The target is a DUF3291 domain-containing protein from Actinomycetota.

Target sequence: MHVAHLNTSRALAPFDHPLMAGFVDSIARVNATADAAPGFVWRLDDDPDDSIADPVLLGDSLLLVNISVWTDVQALRSWVYGDAAHLEIMKRRHEWFEADDSEFTVPTVCWWVAEGHRPSVAEAEWALLHLRAHGPSETAFPLERAHPR

Starting nanobody, numbered sequentially along the chain: QVQLVETGGGLVQAGGSLRLSCAASGRTFRKYVMAWFRQAPGTEREFVALILSVGITEYADSVKGRFVISRDNDKNMAYLQMNSLKSEDTAIYYCGAGNESRSILDILNGEPDYWGQGTQVTVSS

The two are predicted to dock like this:
């Protein structure tokens, strides 16, 4: 089993708005460090060949949709909490995203996937909704409360 | 670009079972959430069940434990096994499909990207 991870936060403006330029200009470089990290497997990226509308999480186009797959929770945690480029962008998150004091305290969700599986937005949304409805479980859990498999 | 055709509707006695089938055409069946909806006369169409390509399912409370949704990704088919049927299950049943790159809430709110023509299910008491 591998672990899938959705990172989402509500942007202060549409991603093509000048307010978001610092985030948009930085995110490719930050994602490249994750993609090179030990235990990285796969990332959902923009597919220029997909004629269907852009991904929308929870019907809200201001929500960041960042989905990745890792070999294990420790590999994911090592990058999330240890990568210098990632930590630098996190220090500036208030410039681009709403505060984390919303109705849920965890802007991420993790869930287990079979090796070779590439999660869809619908699957990640299901995991997020499950975490919100039931709290942390083996089905869906936040990164700080990883459940062993 | 997806066409959906339902079959398997008919008349059945209360307590009986019926299996609906939905044949999908198109290149990328695995990219779609498949779902069933129903509409009784004088009511709005309501969500019944959905199934993601990976096999994750959700059901309306009114059918939990009685209905089972399934899919065959190799045959481009979705199915609804309906058991312990009641007279209130009488409706036109519709197959729907929504792209998995979009919100699952669209499906739950009765707004899939594609619809079938429907098949009548009548449960006699």
């Amino acid at each position: 089993m591998h672990v899938a991870h959705l990172n989402t936060s509500r942007a202060l403006a549409p991603f093509d708005h000048p307010l978001m330029a610092g985030f948009v200009d930085s995110i490719a470089r930050v994602n490249a460090t994750a993609d090179a990290a030990p235990g990285f497997v796969w990332r959902l990226d923009d597919d220029p060949d997909d004629s269907i509308a852009d991904p929308v999480l929870l019907g809200d186009s201001l929500l960041l949709v960042n989905i990745s797959v890792w070999t294990d929770v420790q590999a994911l945690r090592s990058w999330v909490y240890g990568d210098a480029a990632h930590l630098e962008i996190m220090k500036r998150r208030h410039e681009w995203f709403e505060a984390d004091d919303s109705e849920f305290t965890v802007p991420t969700v993790c869930w287990w996937v079979a090796e070779g599986h590439r999660p869809s937005v619908a699957e990640a949304e299901w995991a997020l909704l499950h975490l919100r409805a039931h709290g942390p479980s083996e089905t869906a859990f936040p990164l700080e409360r990883a459940h062993p498999r | 670009q997806v066409q959906l055709v339902e079959t398997g509707g008919g008349l059945v006695q209360a307590g009986g079972s019926l299996r609906l089938s939905c044949a999908a055409s198109g290149r990328t069946f695995r990219k779609y959430v498949m779902a069933w909806f129903r509409q009784a006369p004088g009511t709005e169409r309501e969500f019944v069940a959905l199934i993601l390509s990976v096999g994750i399912t959700e059901y309306a409370d009114s059918v939990k434990g009685r209905f089972v949704i399934s899919r065959d990704n190799d045959k481009n088919m979705a199915y609804l096994q309906m058991n312990s049927l009641k007279s209130e299950d009488t409706a036109i049943y519709y197959c729907g499909a929504g792209n998995e790159s979009r919100s699952i809430l669209d499906i739950l709110n009765g707004e899939p990207d594609y619809w079938g023509q429907g098949t009548q299910v009548t449960v006699s008491s």

All structures and outcomes here are model predictions, and none has been checked by experiment.

We begin with V to I at position 54, in the binder's CDR2, where valine rests against target H117. The variant is predicted to bind worse than the starting design. It has no reliable pose, so we can only infer that the extra carbon is hard to accommodate.

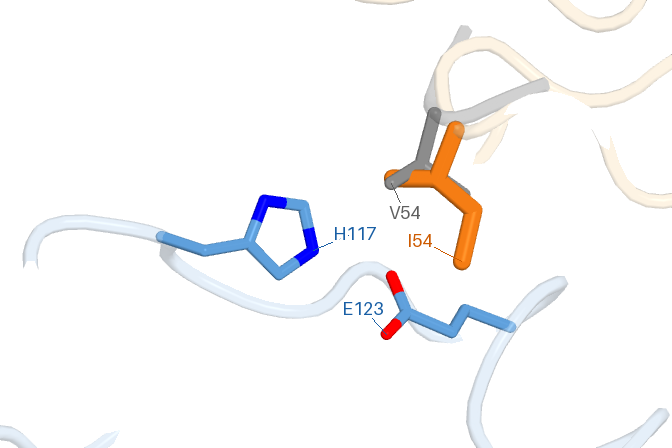
V to I at position 54 near target H117 and E123, with the old side chain gray, the new one orange and target residues blue. In every panel, a dashed line is a polar contact in that particular model; the text counts only contacts that most of the models share.

Next is L to R at position 52, a CDR2 leucine lying against target A122 and E123. Here's what the substitution does in the model: it lowers affinity sharply. No convincing pose emerges. Despite the acidic neighbor, a long, charged side chain probably suits this spot less than a hydrophobic one.

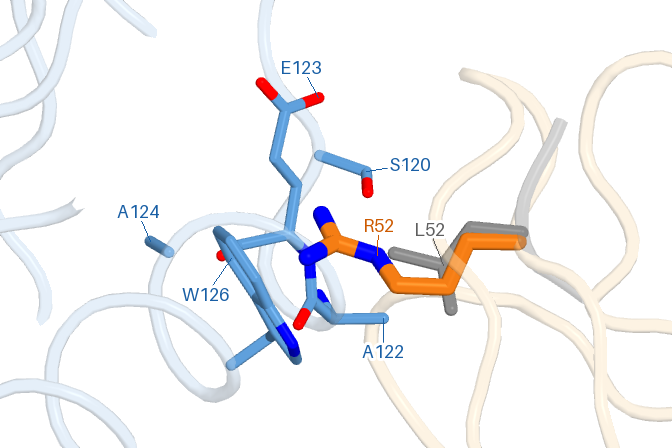
L to R at position 52, overlaid on the earlier pose, near target A122, E123 and W126.

Consider D to L at position 106, a CDR3 residue with no stable target contact. The expectation is that this strengthens binding, and the variant becomes the running best. Leucine makes no stable contact either, so the contacts do not explain the gain.

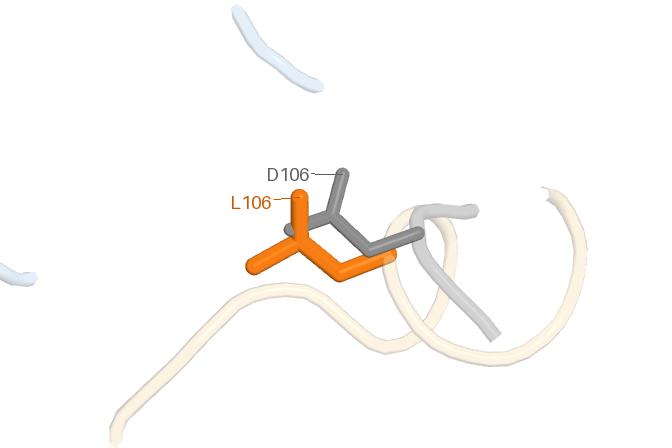
D to L at position 106, with no target residue close enough to draw.

Now take E to D at position 100, in CDR3. The glutamate hydrogen-bonds to target S120, lies against S120 and A122, and forms backbone-to-backbone hydrogen bonds with V121 and A122. Against the running best, predicted binding is better, so D100 is kept. Aspartate retains the backbone bonds and the packing on S120, but loses the S120 hydrogen bond and the packing on A122. A shorter acid may simply fit better beside the paired backbones.

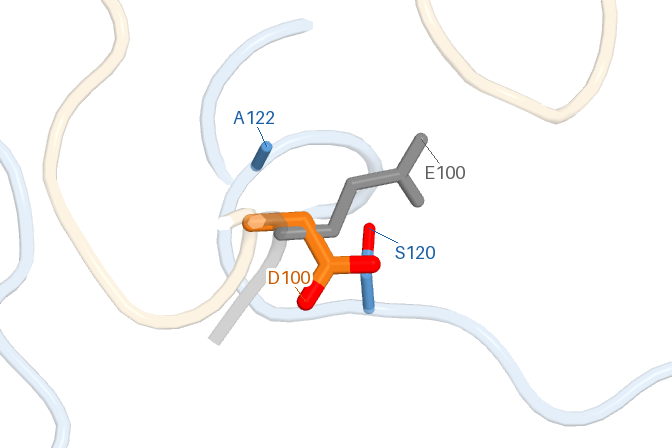
E to D at position 100, beside target S120 and A122.

With S to H at position 103, we replace a CDR3 serine that touches target L58 and hydrogen-bonds to E125 and to the backbones of V56 and G59. Predicted affinity decreases steeply. The variant cannot be placed with confidence; a ring is probably too large where a small hydroxyl fits between the target's loop and helix.

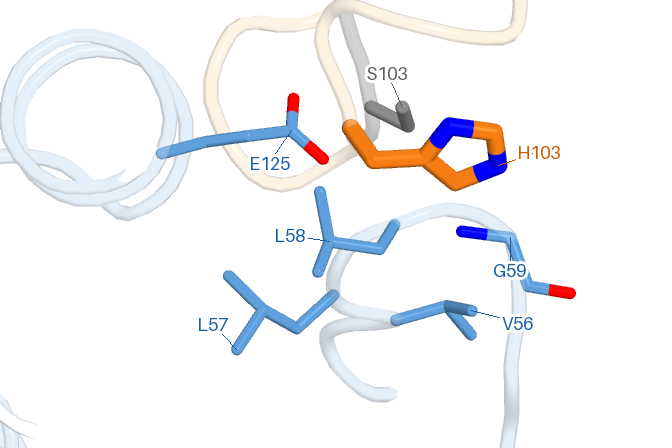
S to H at position 103, among target V56, L58, G59 and E125.

One residue earlier, R to V at position 102 replaces an arginine that only grazes target V56 and A122. This variant is predicted to bind worse. Valine grazes the same residues, plus D54. The contacts say little, though losing a positive charge near an acidic target may matter.

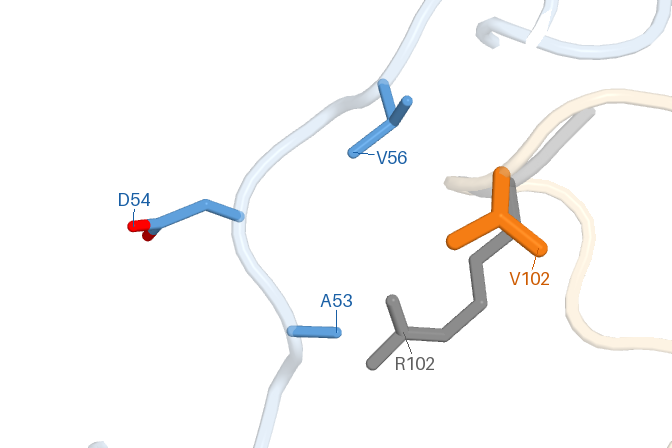
R to V at position 102, near target A53, D54 and V56.

Now combine T to L at position 57, R to S at position 102 and L to D at position 105. Binder T57 brushes target W126, R102 brushes V56 and A122, and L105 leans on L58. Together, the substitutions lower computed affinity greatly and leave no trustworthy pose. Putting a charge against target L58 is a plausible cause, but the three effects cannot be separated.

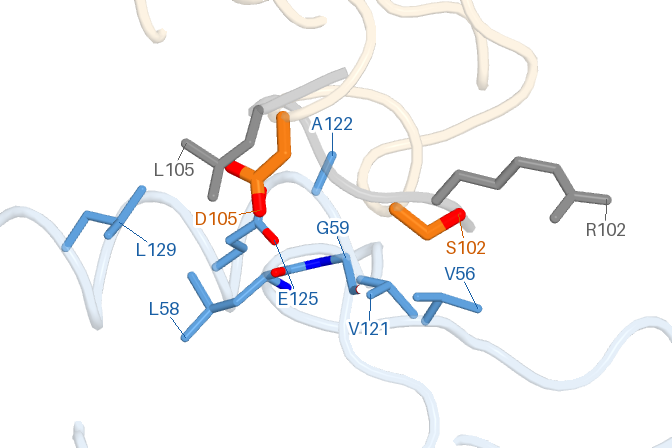
L to D at position 105 and R to S at position 102, overlaid on the earlier pose, near target V56, L58 and A122.

We return to the valine against target H117, with V to D at position 54. Binding is expected to weaken greatly, and the pose is uncertain. Target E123 is nearby and could repel the new acid. Taken with the isoleucine result, this suggests that the site favors a side chain both small and nonpolar.

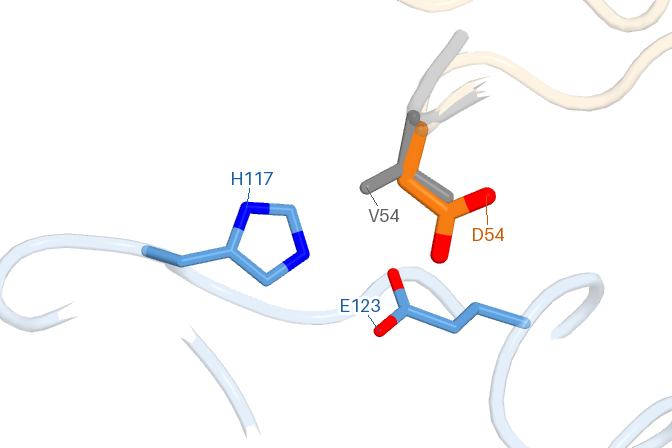
V to D at position 54, overlaid on the earlier pose, near target H117 and E123.

Next comes I to N at position 56, where the CDR2 isoleucine sits against target W126. Modelled binding is judged better than that of the running best, and N56 is carried forward. Asparagine still lies against W126, but its neighbors shift. Binder L52 now touches that ring, and T57 gains a backbone hydrogen bond to it. Binder V54 moves from target H117 to E123, while binder E58 stops packing against W126 but keeps a hydrogen bond to it. The gain may come from CDR2 settling differently around the tryptophan.

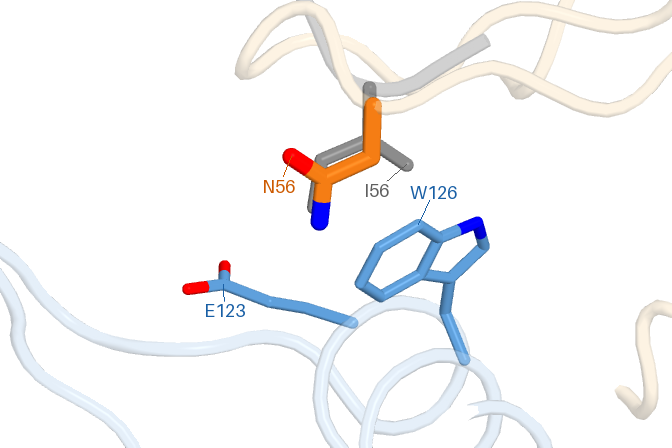
I to N at position 56, beside target E123 and W126.

On this background we repeat S to H at position 103, where serine touches target L58 and hydrogen-bonds to E125 and the G59 backbone. Predicted affinity decreases sharply, again without a dependable pose. The shift in CDR2 apparently makes no room for histidine.

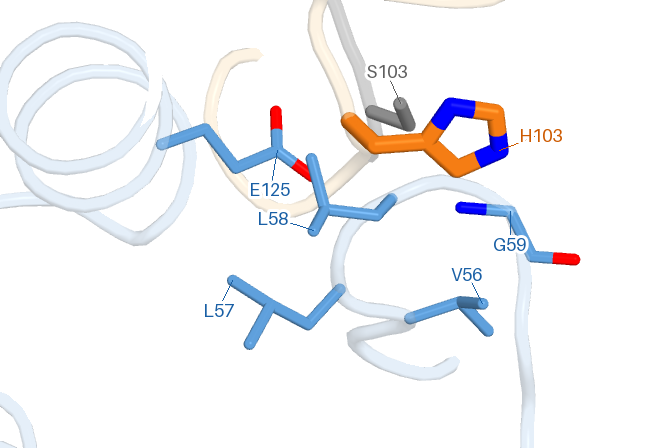
S to H at position 103, near target V56, L58, G59 and E125.

Consider D to I at position 100. The aspartate rests on target S120 and pairs its backbone with V121 and A122. The variant is predicted to bind far worse and has no reliable pose. A branched hydrophobic side chain may be a poor partner for the polar S120.

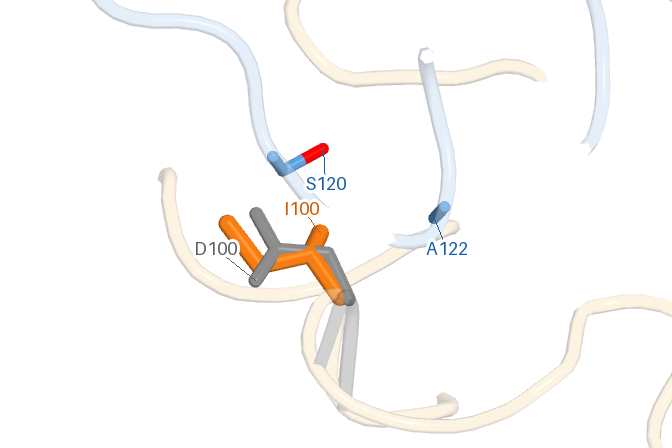
D to I at position 100, beside target S120 and A122.

Now we make N to E at position 56, E to L at position 58 and L to D at position 106. Binder N56 lies against target W126, E58 hydrogen-bonds to it, and L106 has no lasting contact. In the model, this combination lowers affinity greatly, and the pose is unresolved. It alters two partners of W126 and undoes an earlier gain, so no single substitution can be blamed.

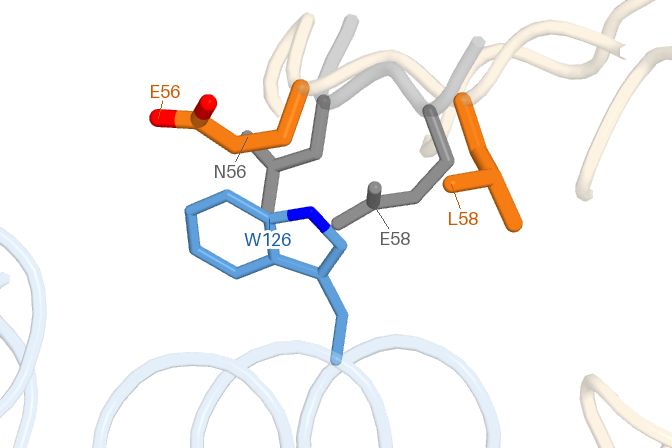
N to E at position 56 and E to L at position 58, around target W126.

Another combination is E to D at position 58, I to L at position 107 and E to R at position 111. Binder E58 hydrogen-bonds to target W126, while the two CDR3 residues make no stable contact. The prediction is stronger binding, and all three enter the running best. None of the new residues holds a stable target contact, so the hydrogen bond from position 58 appears dispensable. The added positive charge may suit this acidic surface, but no substitution can be credited individually.

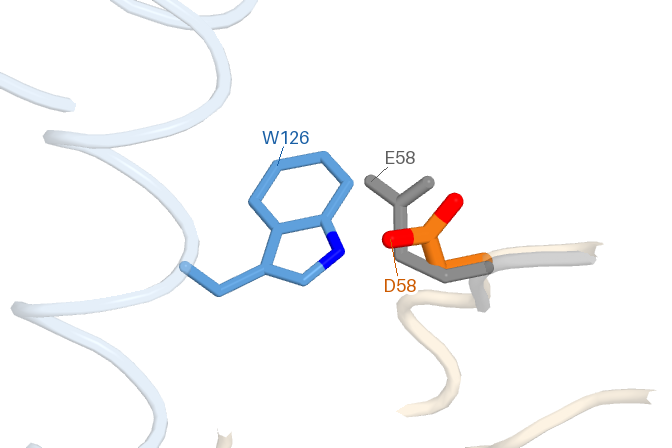
E to D at position 58, near target W126.

Take D to V at position 100, where aspartate now touches target S120 and shares a backbone hydrogen bond with A122. Against the running best, predicted binding is much worse. Valine keeps both contacts and even adds packing on A122. As with isoleucine, the lost charge or the branching next to the backbone may be responsible.

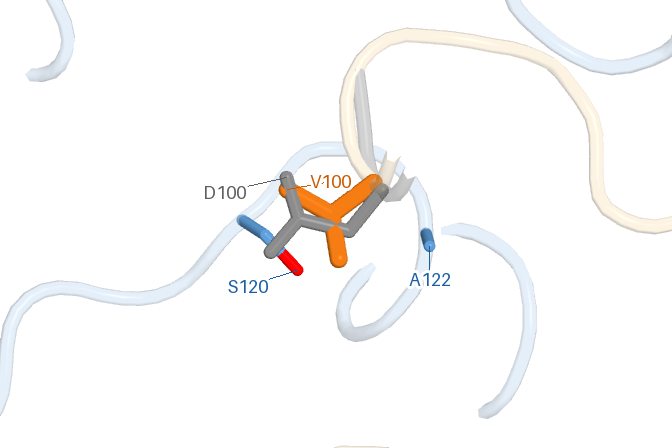
D to V at position 100, beside target S120 and A122.

From the same aspartate, with the same contacts, D to E at position 100 restores the original residue. Computed affinity decreases, although glutamate regains the hydrogen bond to target S120, the packing on A122 and the backbone bond with V121. More contacts need not mean a better design. The series suggests that charge matters here, and that the shorter acid fits best.

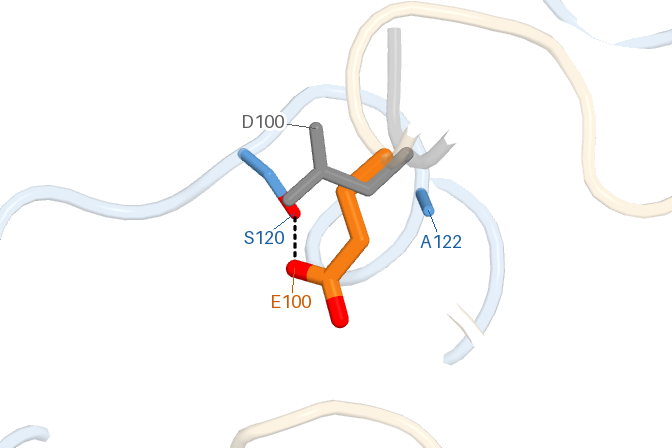
D to E at position 100, beside target S120 and A122.

Next we combine K to R at position 31, V to T at position 54 and S to H at position 103. Binder K31, in CDR1, has no stable contact, V54 lies against target E123, and S103 hydrogen-bonds to E125. The variant is predicted to bind far worse, with no credible pose. Histidine alone could account for this, so we learn little about the other two substitutions.

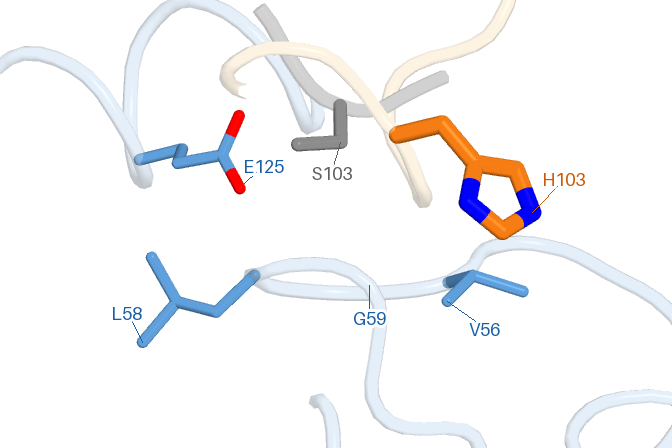
S to H at position 103, overlaid on the earlier pose, near target V56, L58, G59 and E125.

Now S to H at position 103 is made by itself, replacing the serine that hydrogen-bonds to target E125. It lowers modelled affinity greatly, and again no pose is reliable. The same result on each background supports the inference that this site has little room.

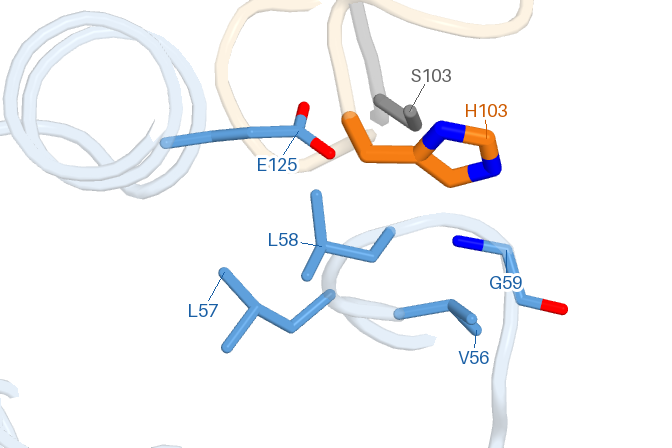
S to H at position 103, among target V56, L57, L58, G59 and E125.

The best design overall carries N56, D58, D100, L106, L107 and R111. It has a confidently modelled interface and is predicted to bind far better than the starting nanobody.

Final sequence: QVQLVETGGGLVQAGGSLRLSCAASGRTFRKYVMAWFRQAPGTEREFVALILSVGNTDYADSVKGRFVISRDNDKNMAYLQMNSLKSEDTAIYYCGAGNDSRSILLLLNGRPDYWGQGTQVTVSS

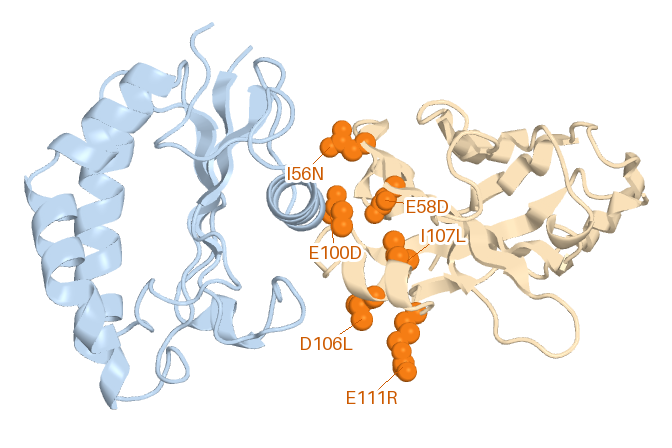
The final complex, with the target pale blue, the binder pale orange and the side chains that differ from the start as orange spheres.

The predictions favor a binder that grips the target helix around A122 to L129 with two loops. In CDR2, they favor hydrophobic L52 against target E123 and W126, small nonpolar V54 against E123, and the neutral amide of N56 against W126, which also hydrogen-bonds to the backbone of binder T57.

In CDR3, they favor a short acid at position 100, beside target S120 and backbone-bonded to A122, and a small hydroxyl at position 103 for target E125. Binder I104, never varied, lies against target A122, E125, W126 and L129 and hydrogen-bonds to E125 through its backbone, while binder L105 covers target L58. Both sites appear suited to hydrophobic side chains. Away from the stable contacts, leucine is preferred to aspartate at position 106, and arginine to valine at position 102.

The predictions argue against arginine at position 52, extra bulk or negative charge at position 54, branched hydrophobic residues at position 100 and histidine at position 103.